# Review of an antibody Fv designed against a Hyphomicrobiales Hpt domain protein

Target sequence: MLIHASFGAPELSSRIGDRHLAEEEHMAKNSAPAIPADETAPVDLAHLHRYTLGNAALDKEVLDLFRQTAPGYLDGLRSADESKAWVEAAHALKGSARAIGAWKVGLIAERLERLPGGPAGVEKPGLIEELAAALAVVDRFIAVLPAPD

Starting heavy and light variable domains: VH: DVQLQESGPSLVKPSQTLSLTCSVTGDSIEFDSWSWIRKFPGNRLEYMGYVLFMGLTYYNPSLKSRISITRDTSKNQYYLDLNSVTTEDTATYYCANNYDGYWGQGTLVTVSA VL: DIVLTQSPATLSVTPGNSVSLSCRASQSVINILHWYQQKSHESPRLLIKAASTRESGIPSRFSGSGSGTDFTLSINSVETEDFGMYFCQQSYEAPVTFGGGTKLEIK

In silico complex, binder last:
């Protein structure tokens, strides 16, 4: 379960579940993180493990499914020329990324979902390249994860 | 805020299939983790299984040959089917959102001839 | 499966007094141990997650402590609305399991 921090650090964002800003636990007693939370890692494995309710085999299945489906969402964003297709692809990627704890991908997907002008937005090419880079980092991170237990 | 409500029959005969629906309002079920839990007479709780995004499921091994959990994201509902029930399946059945810890009100199902 | 053993099974208390409820796991769950309250005819309500983190809206008289295998829910100055069942739950390792519960009742 240990996370090697390679990079793509997101801004600190709201986190669901465990303590936000919990790394400032210097005053907390009897309070230790159960599974290390690393918001700078490409995938927050503590969050993923909570999502699967402690099922290490399912952690792997969820990660494999993300690797299989995320490229299609990216391709959908690249090829969309209508707002409906654009929002659907961004929304699906955002939701999938947040489910597994890929917070940076989720943030970029949210920015794409809300992009002024959508598929015609002036910031689209830059955000798409940011997204592609973040997804590549996640893919490599998953590929080198040790086998469960 | 998220609300969950169980619905289905309150009485099922032995050997039949118990089928329940959980209706969810206040958020989409598409990406979260959604479970079925039951409470037996005598207050023993058993975690039955859950469904998550893309329809992936986990079933408690004690029930694996009898249980099926499915979902319909267009209706924002998910379902429990428990096959070949016996009187030992008499319990209050709850649906629950795992991450935020919200539970439905529960529905008592009695298995009796 | 990880077995959670709660003790005592029943705890009788006069309102105003303080109590502690125990949950012991058959193997370490680190701190991935949660506490629920269930009153008659109600659904369970999450009180404490991750051993010690109080949920929003839960009175400060509730607190949780412990890690590894031994966990405690403390209620300082029990009030009449606190009577009911208390369950611990682990989600560290599938399948998710629950303790047998502690009934808190008026003395």
């Amino acid at each position: 379960m240990l996370i090697h921090a390679s990079f793509g650090a997101p801004e600190l964002s709201s986190r669901i579940g465990d303590r936000h800003l919990a790394e400032e636990e210097h005053m907390a007693k009897n309070s230790a993180p159960a599974i290390p939370a690393d918001e700078t890692a490409p995938v927050d494995l503590a969050h993923l493990h909570r999502y699967t309710l402690g099922n290490a085999a399912l952690d792997k299945e969820v990660l494999d499914l993300f690797r299989q489906t995320a490229p299609g969402y990216l391709d959908g964003l690249r090829s969309a020329d209508e707002s409906k297709a654009w929002v659907e692809a961004a929304h699906a990627l955002k939701g999938s990324a947040r489910a597994i704890g890929a917070w940076k991908v989720g943030l970029i997907a949210e920015r794409l979902e809300r992009l002024p002008g959508g598929p015609a937005g002036v910031e689209k090419p830059g955000l798409i390249e940011e997204l592609a880079a973040a997804l590549a980092v996640v893919d490599r991170f998953i590929a080198v994860l040790p086998a469960p237990d | 805020d998220v609300q969950l409500q169980e619905s289905g029959p309150s009485l099922v005969k032995p050997s039949q299939t118990l089928s329940l629906t959980c209706s969810v309002t206040g958020d989409s079920i598409e990406f979260d983790s959604w479970s079925w839990i039951r409470k037996f007479p005598g207050n023993r709780l058993e975690y039955m299984g859950y469904v998550l995004f893309m329809g992936l499921t986990y079933y408690n091994p004690s029930l694996k040959s009898r249980i099926s959990i499915t979902r319909d994201t267009s209706k924002n509902q998910y379902y429990l089917d428990l096959n070949s029930v016996t009187t030992e399946d008499t319990a209050t059945y709850y649906c629950a959102n795992n991450y935020d810890g919200y539970w439905g009100q529960g529905t008592l199902v009695t298995v009796s001839a | 499966d990880i077995v959670l053993t709660q003790s005592p099974a029943t705890l009788s208390v006069t309102p105003g007094n303080s109590v502690s409820l125990s949950c012991r796991a058959s193997q370490s769950v680190i701190n991935i141990l949660h506490w629920y309250q269930q009153k008659s005819h109600e659904s369970p309500r999450l009180l404490i997650k991750a051993a010690s983190t109080r949920e929003s809206g839960i009175p400060s008289r509730f607190s949780g402590s412990g890690s590894g295998t031994d966990f405690t829910l403390s209620i300082n100055s029990v009030e009449t609305e606190d009577f009911g069942m208390y369950f611990c739950q682990q989600s560290y390792e599938a399948p998710v399991t629950f303790g047998g519960g502690t009934k808190l009742e008026i003395k």

The site on this Hpt domain-containing protein centred on target Y51, at the end of a helix, and the loop after it, L53 to N55. Beside these lay a largely nonpolar helical surface including L58, V62, L65 and A92. The starting heavy chain covered that surface, and both chains met the loop. Numbering runs sequentially along each chain, not by an antibody convention. All structures and binding outcomes were computed, not measured.

Trial 1. Introducing F to W at heavy position 31 and Y to F at heavy position 99 improved predicted binding. Heavy W31 kept the backbone hydrogen bond to target Y51 and the packing on A92, G95 and S96, small residues that plausibly left room for a larger ring. Heavy F99 gave up a hydrogen bond to target R50 and lay against H47, R50 and Y51. Neither change was isolated, and the pair became the working design.

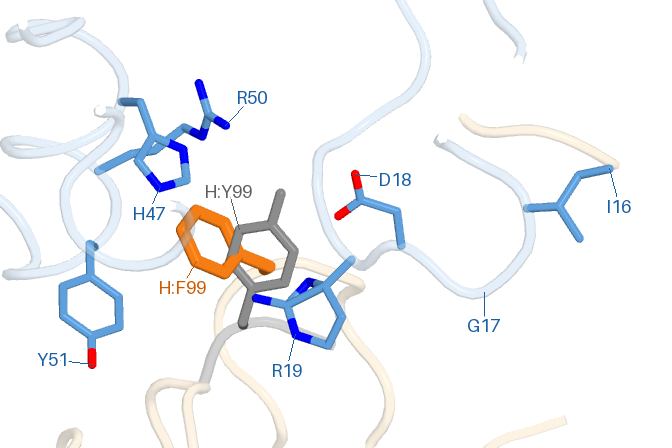
Y to F at heavy position 99 near target H47, R50 and Y51, with the old side chain gray, the new one orange and the target blue. Each close-up shows one of several predicted models, with close polar atoms joined by dashes; the description keeps to bonds found in a majority of the models.

Trial 2. The variant with L to N at heavy position 52 was expected to bind far more weakly than the working design. The leucine had rested on target Y51 and L58. With asparagine, no reliable pose emerged, so its contacts were unknown. A polar amide probably suited that nonpolar spot poorly.

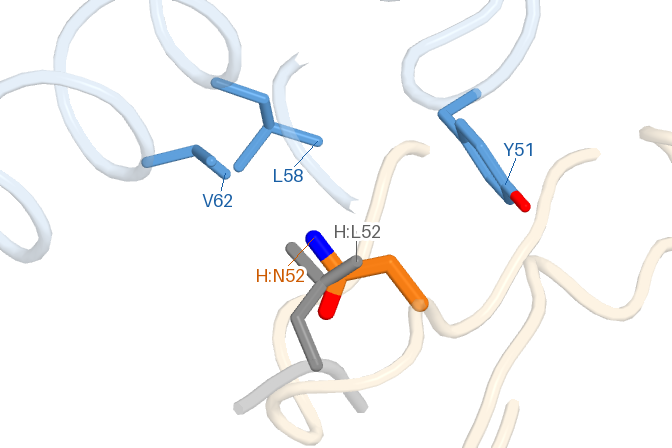
L to N at heavy position 52, with target Y51, L58 and V62.

Trial 3. Y to W at heavy position 50, with K to S at light position 49, brought a probable large impairment. Heavy W50 still touched target T52 and L53, but lost the tyrosine's contact with L58 and its hydrogen bond to the T52 backbone. Light position 49 had no consistent contact in either form, making the tryptophan the likelier cause.

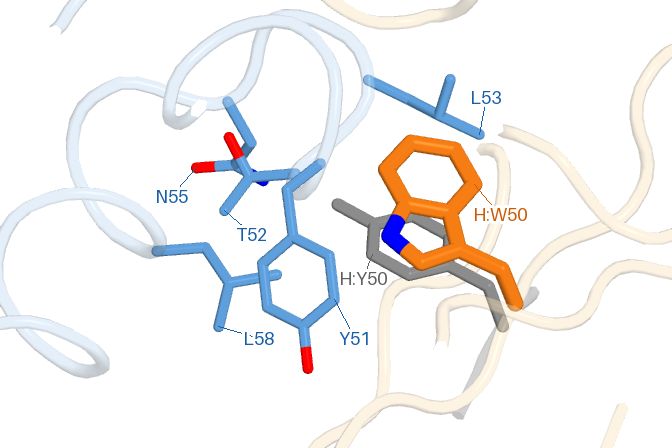
Y to W at heavy position 50, with target T52, L53 and L58.

Trial 4. Here S to T at heavy position 33 raised predicted binding. Threonine kept the serine's hydrogen bond to the target Y51 backbone, while its packing moved from Y51 to L53, perhaps helped by the added methyl group. The pose also shifted, and heavy D100 formed a salt bridge with target R15. The change joined the working design.

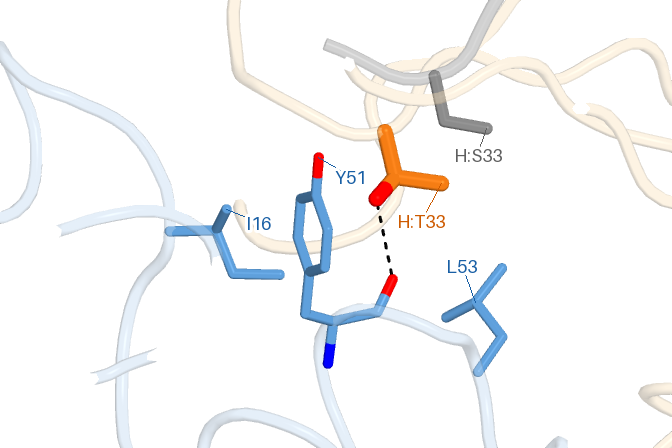
S to T at heavy position 33, with target Y51 and L53.

Trial 5. Introducing L to F at heavy position 52 and R to Y at light position 54 caused a steep decline in modelled binding. Heavy F52 touched target Y51, T52 and V62 but left L58, and heavy N98 came off target L53. Light position 54 stayed clear of the target. Read with trial 2, this suggested that heavy position 52 needed leucine's shape as well as its nonpolar character.

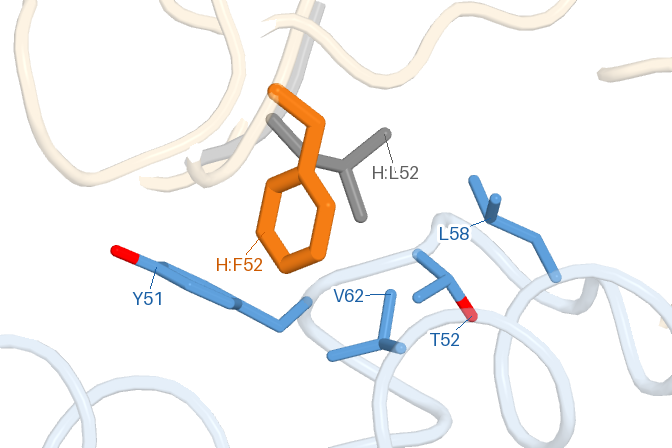
L to F at heavy position 52, with target Y51, T52, L58 and V62.

Trial 6. The variant with F to L at heavy position 99 and D to S at heavy position 100 was predicted to bind on par with the working design. Packing on target R15 and I16 gave way to a faint contact with E25, and the aspartate's salt bridges to R15 and R19 disappeared. Those contacts apparently contributed little, and the working design stood.

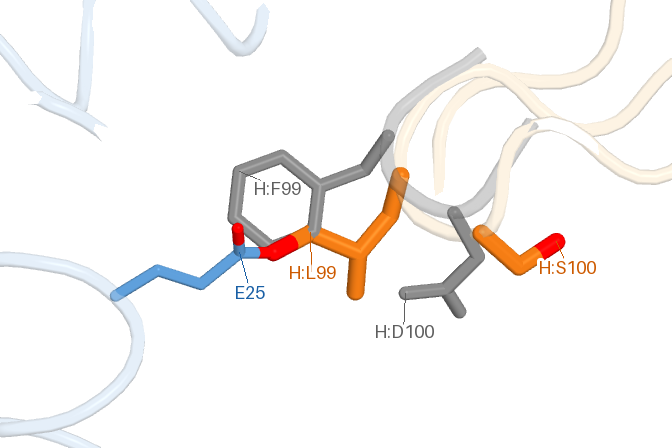
F to L at heavy position 99 and D to S at heavy position 100, with target E25 and the old binder laid onto the new pose.

Trial 7. D to T at heavy position 27 was a probable wash. Neither residue held a lasting contact with the target. Heavy F99 left target I16 and heavy D100 lost its salt bridge to R15, again hinting that these were dispensable. The change was not kept.

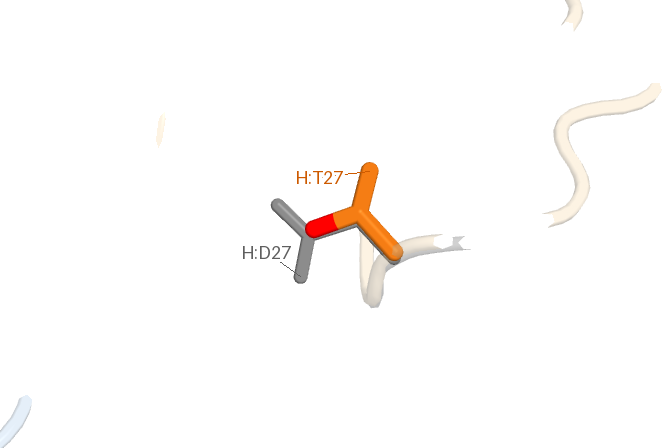
D to T at heavy position 27, with the old binder laid onto the new pose and no target residue close enough to draw.

Trial 8. Here M to F at heavy position 54 and K to E at light position 49 raised computed binding. Heavy F54 kept the methionine's packing on target L65 and T69, though not Y73. Light E49 formed a salt bridge with target R50, where the like-charged lysine had made no stable contact. Heavy F99 also gained a backbone hydrogen bond to R50. Charge pairing was a plausible explanation, but the ring could also have helped. Both changes entered the working design.

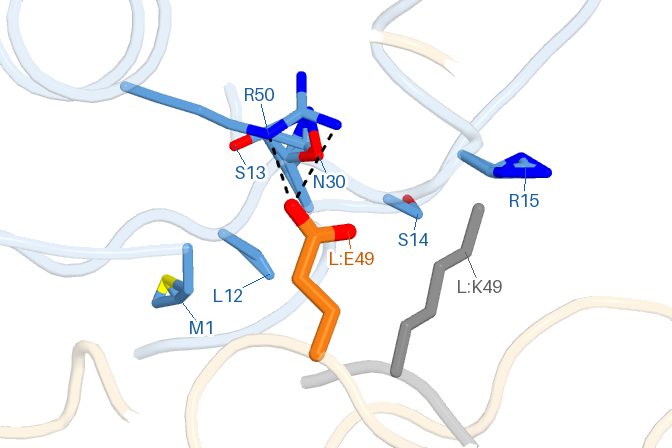
K to E at light position 49, with target S14, R15 and R50.

Trial 9. Introducing L to Y at heavy position 56 sharply reduced predicted binding. Leucine had fitted against target L58, V62 and L65. Tyrosine traded V62 for the charged E61, and heavy F54 lost target T69. The longer, flat side chain probably fitted this aliphatic patch poorly and displaced its neighbour.

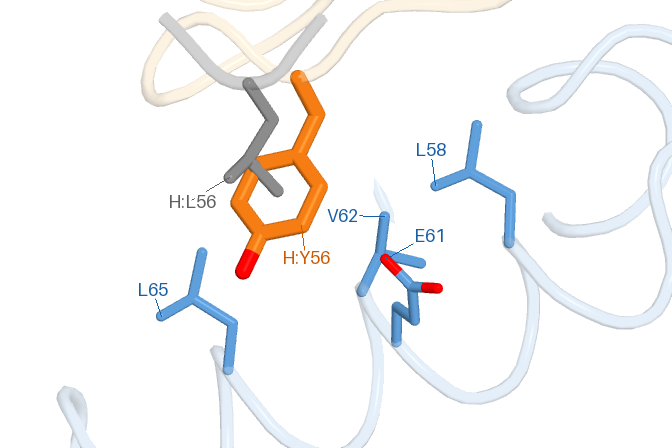
L to Y at heavy position 56, with target L58, E61, V62 and L65.

Trial 10. The variant with Y to N at heavy position 50 and F to N at heavy position 53 was expected to bind much more weakly. Heavy N50 reached only target L53 and lacked the bond to the T52 backbone. Heavy F53 had nestled among target Y51, V62, L65, S96, A99 and I100, whereas asparagine kept just the backbone hydrogen bond to Y51. Either loss could have explained the result.

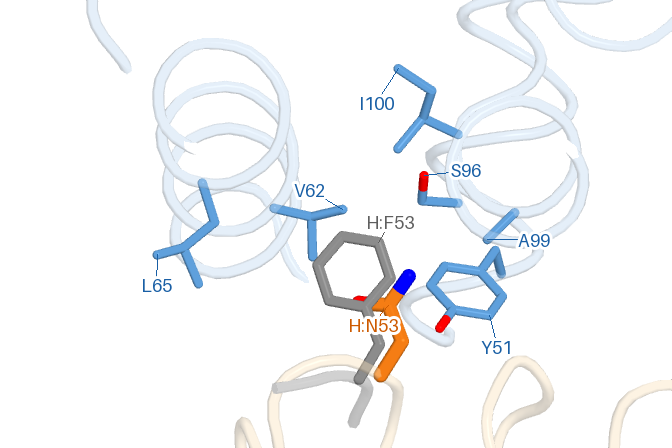
F to N at heavy position 53, with target Y51, V62, L65, S96, A99 and I100.

Trial 11. Y to F at heavy position 50, with I to L at light position 32, gave a probable severe impairment. Heavy F50 packed on target T52, L53 and L58 but had no hydroxyl to bond with the T52 backbone. Heavy W31 also lost its bond to target Y51, while light L32 only grazed target R50. Every replacement of heavy Y50 had lost the T52 bond, which suggested it mattered, although each came with another change.

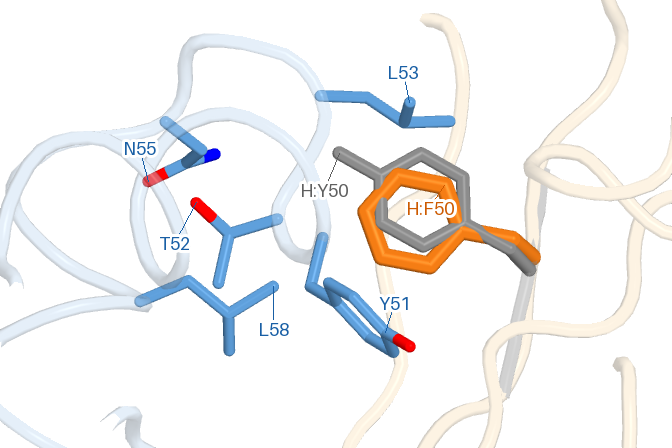
Y to F at heavy position 50, with target T52, L53 and L58.

Trial 12. Here F to L at heavy position 53 and A to D at light position 94 lowered modelled binding. Heavy L53 retained target Y51 and S96 but fell short of V62, L65, A99 and I100, probably underfilling the pocket. Light D94 lost the alanine's backbone hydrogen bond to target G54 and merely brushed G54 and N55. The two effects could not be separated.

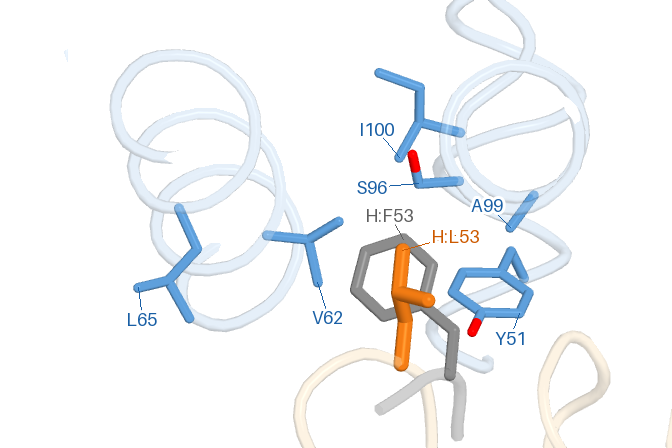
F to L at heavy position 53, with target Y51, V62, S96 and I100.

Trial 13. Introducing F to Y at heavy position 99 produced no real shift in predicted binding. The ring moved from target H47 and Y51 toward R15, I16 and R19, adding hydrogen bonds to the R15 and R19 backbone and keeping the one to R50. As in trial 6, contacts with this stretch seemed to count for little. The working design kept phenylalanine.

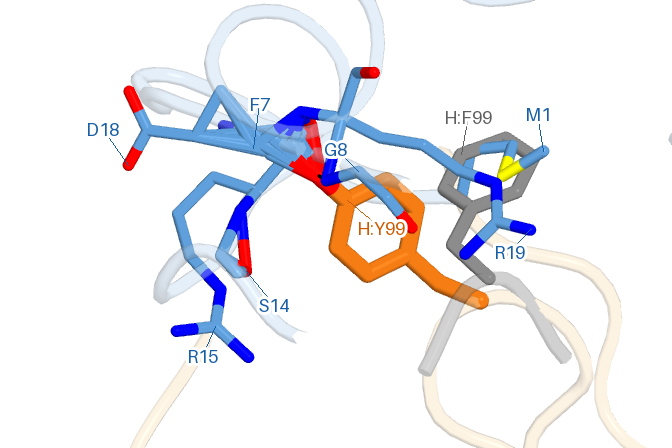
F to Y at heavy position 99, with target R15, D18 and R19.

Trial 14. The variant with D to F at heavy position 32 was predicted to bind far less well. Both residues only skimmed target Y51, so direct contacts did not explain the drop. Heavy N98 and F99 lost hydrogen bonds to target R50, and heavy F53 left target L65, possibly because the bulky ring disturbed the binder's loops.

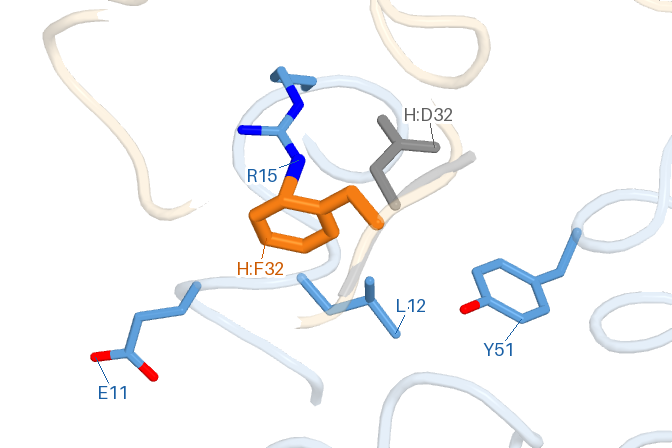
D to F at heavy position 32, with target R15 and Y51.

Trial 15. F to D at heavy position 53, with D to Y at heavy position 100, meant a probable major impairment. Heavy D53 hydrogen-bonded to and touched target Y51 but left the rest of the pocket, where a charge would likely be costly to bury. The Fv adopted a different pose, with heavy Y100, previously out of contact, against target H26, K29 and N30. Neither change was kept.

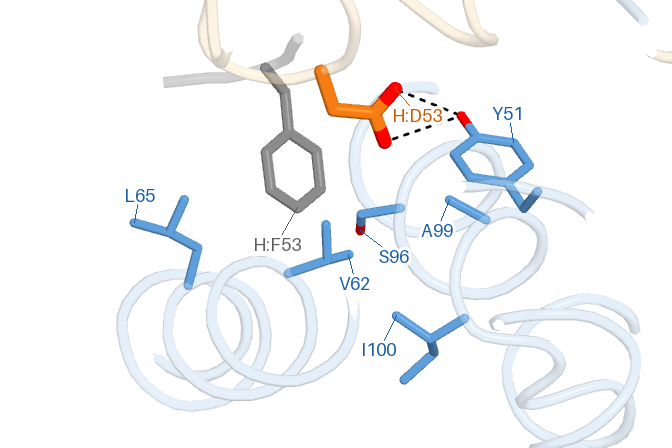
F to D at heavy position 53, with target Y51, V62, L65 and I100.

The best design was the one from trial 8, with a confidently modelled interface and far better predicted binding than the start. It carried heavy W31, T33, F54 and F99, and light E49.

Final sequences: VH: DVQLQESGPSLVKPSQTLSLTCSVTGDSIEWDTWSWIRKFPGNRLEYMGYVLFFGLTYYNPSLKSRISITRDTSKNQYYLDLNSVTTEDTATYYCANNFDGYWGQGTLVTVSA VL: DIVLTQSPATLSVTPGNSVSLSCRASQSVINILHWYQQKSHESPRLLIEAASTRESGIPSRFSGSGSGTDFTLSINSVETEDFGMYFCQQSYEAPVTFGGGTKLEIK

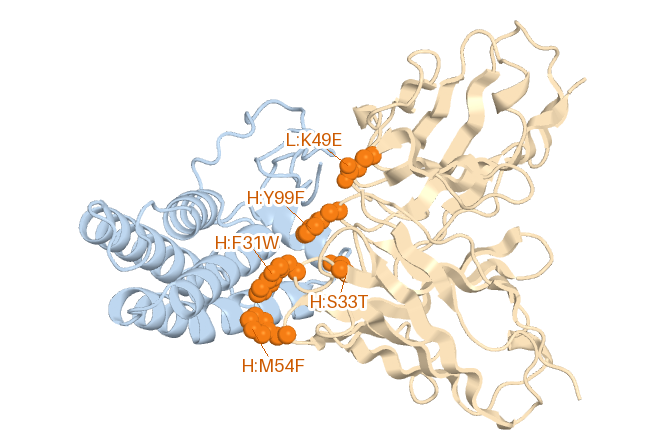
The final complex, with the target pale blue, the binder pale orange and side chains that differ from the start as orange spheres.

The predictions favored a binder wrapped around target Y51 and L53, with a close nonpolar fit to the adjoining helices. That meant phenylalanine at heavy position 53 for the pocket by target V62 and I100, and leucines at heavy positions 52 and 56. Hydrogen bonds to the target backbone came from heavy Y50 at T52, heavy T33 at Y51, and light S91 and A94 at G54. Aromatic residues at heavy positions 31 and 54 and an acid at light position 49, facing target R50, were also favored, though only as parts of paired changes.

The predictions argued against polar residues at heavy positions 52 and 53, rings at heavy positions 32, 52 and 56, and removing the hydroxyl of heavy Y50. Heavy positions 27 and 99 tolerated the changes tried, and extra contacts around target R15 to R19 offered no clear predicted gain.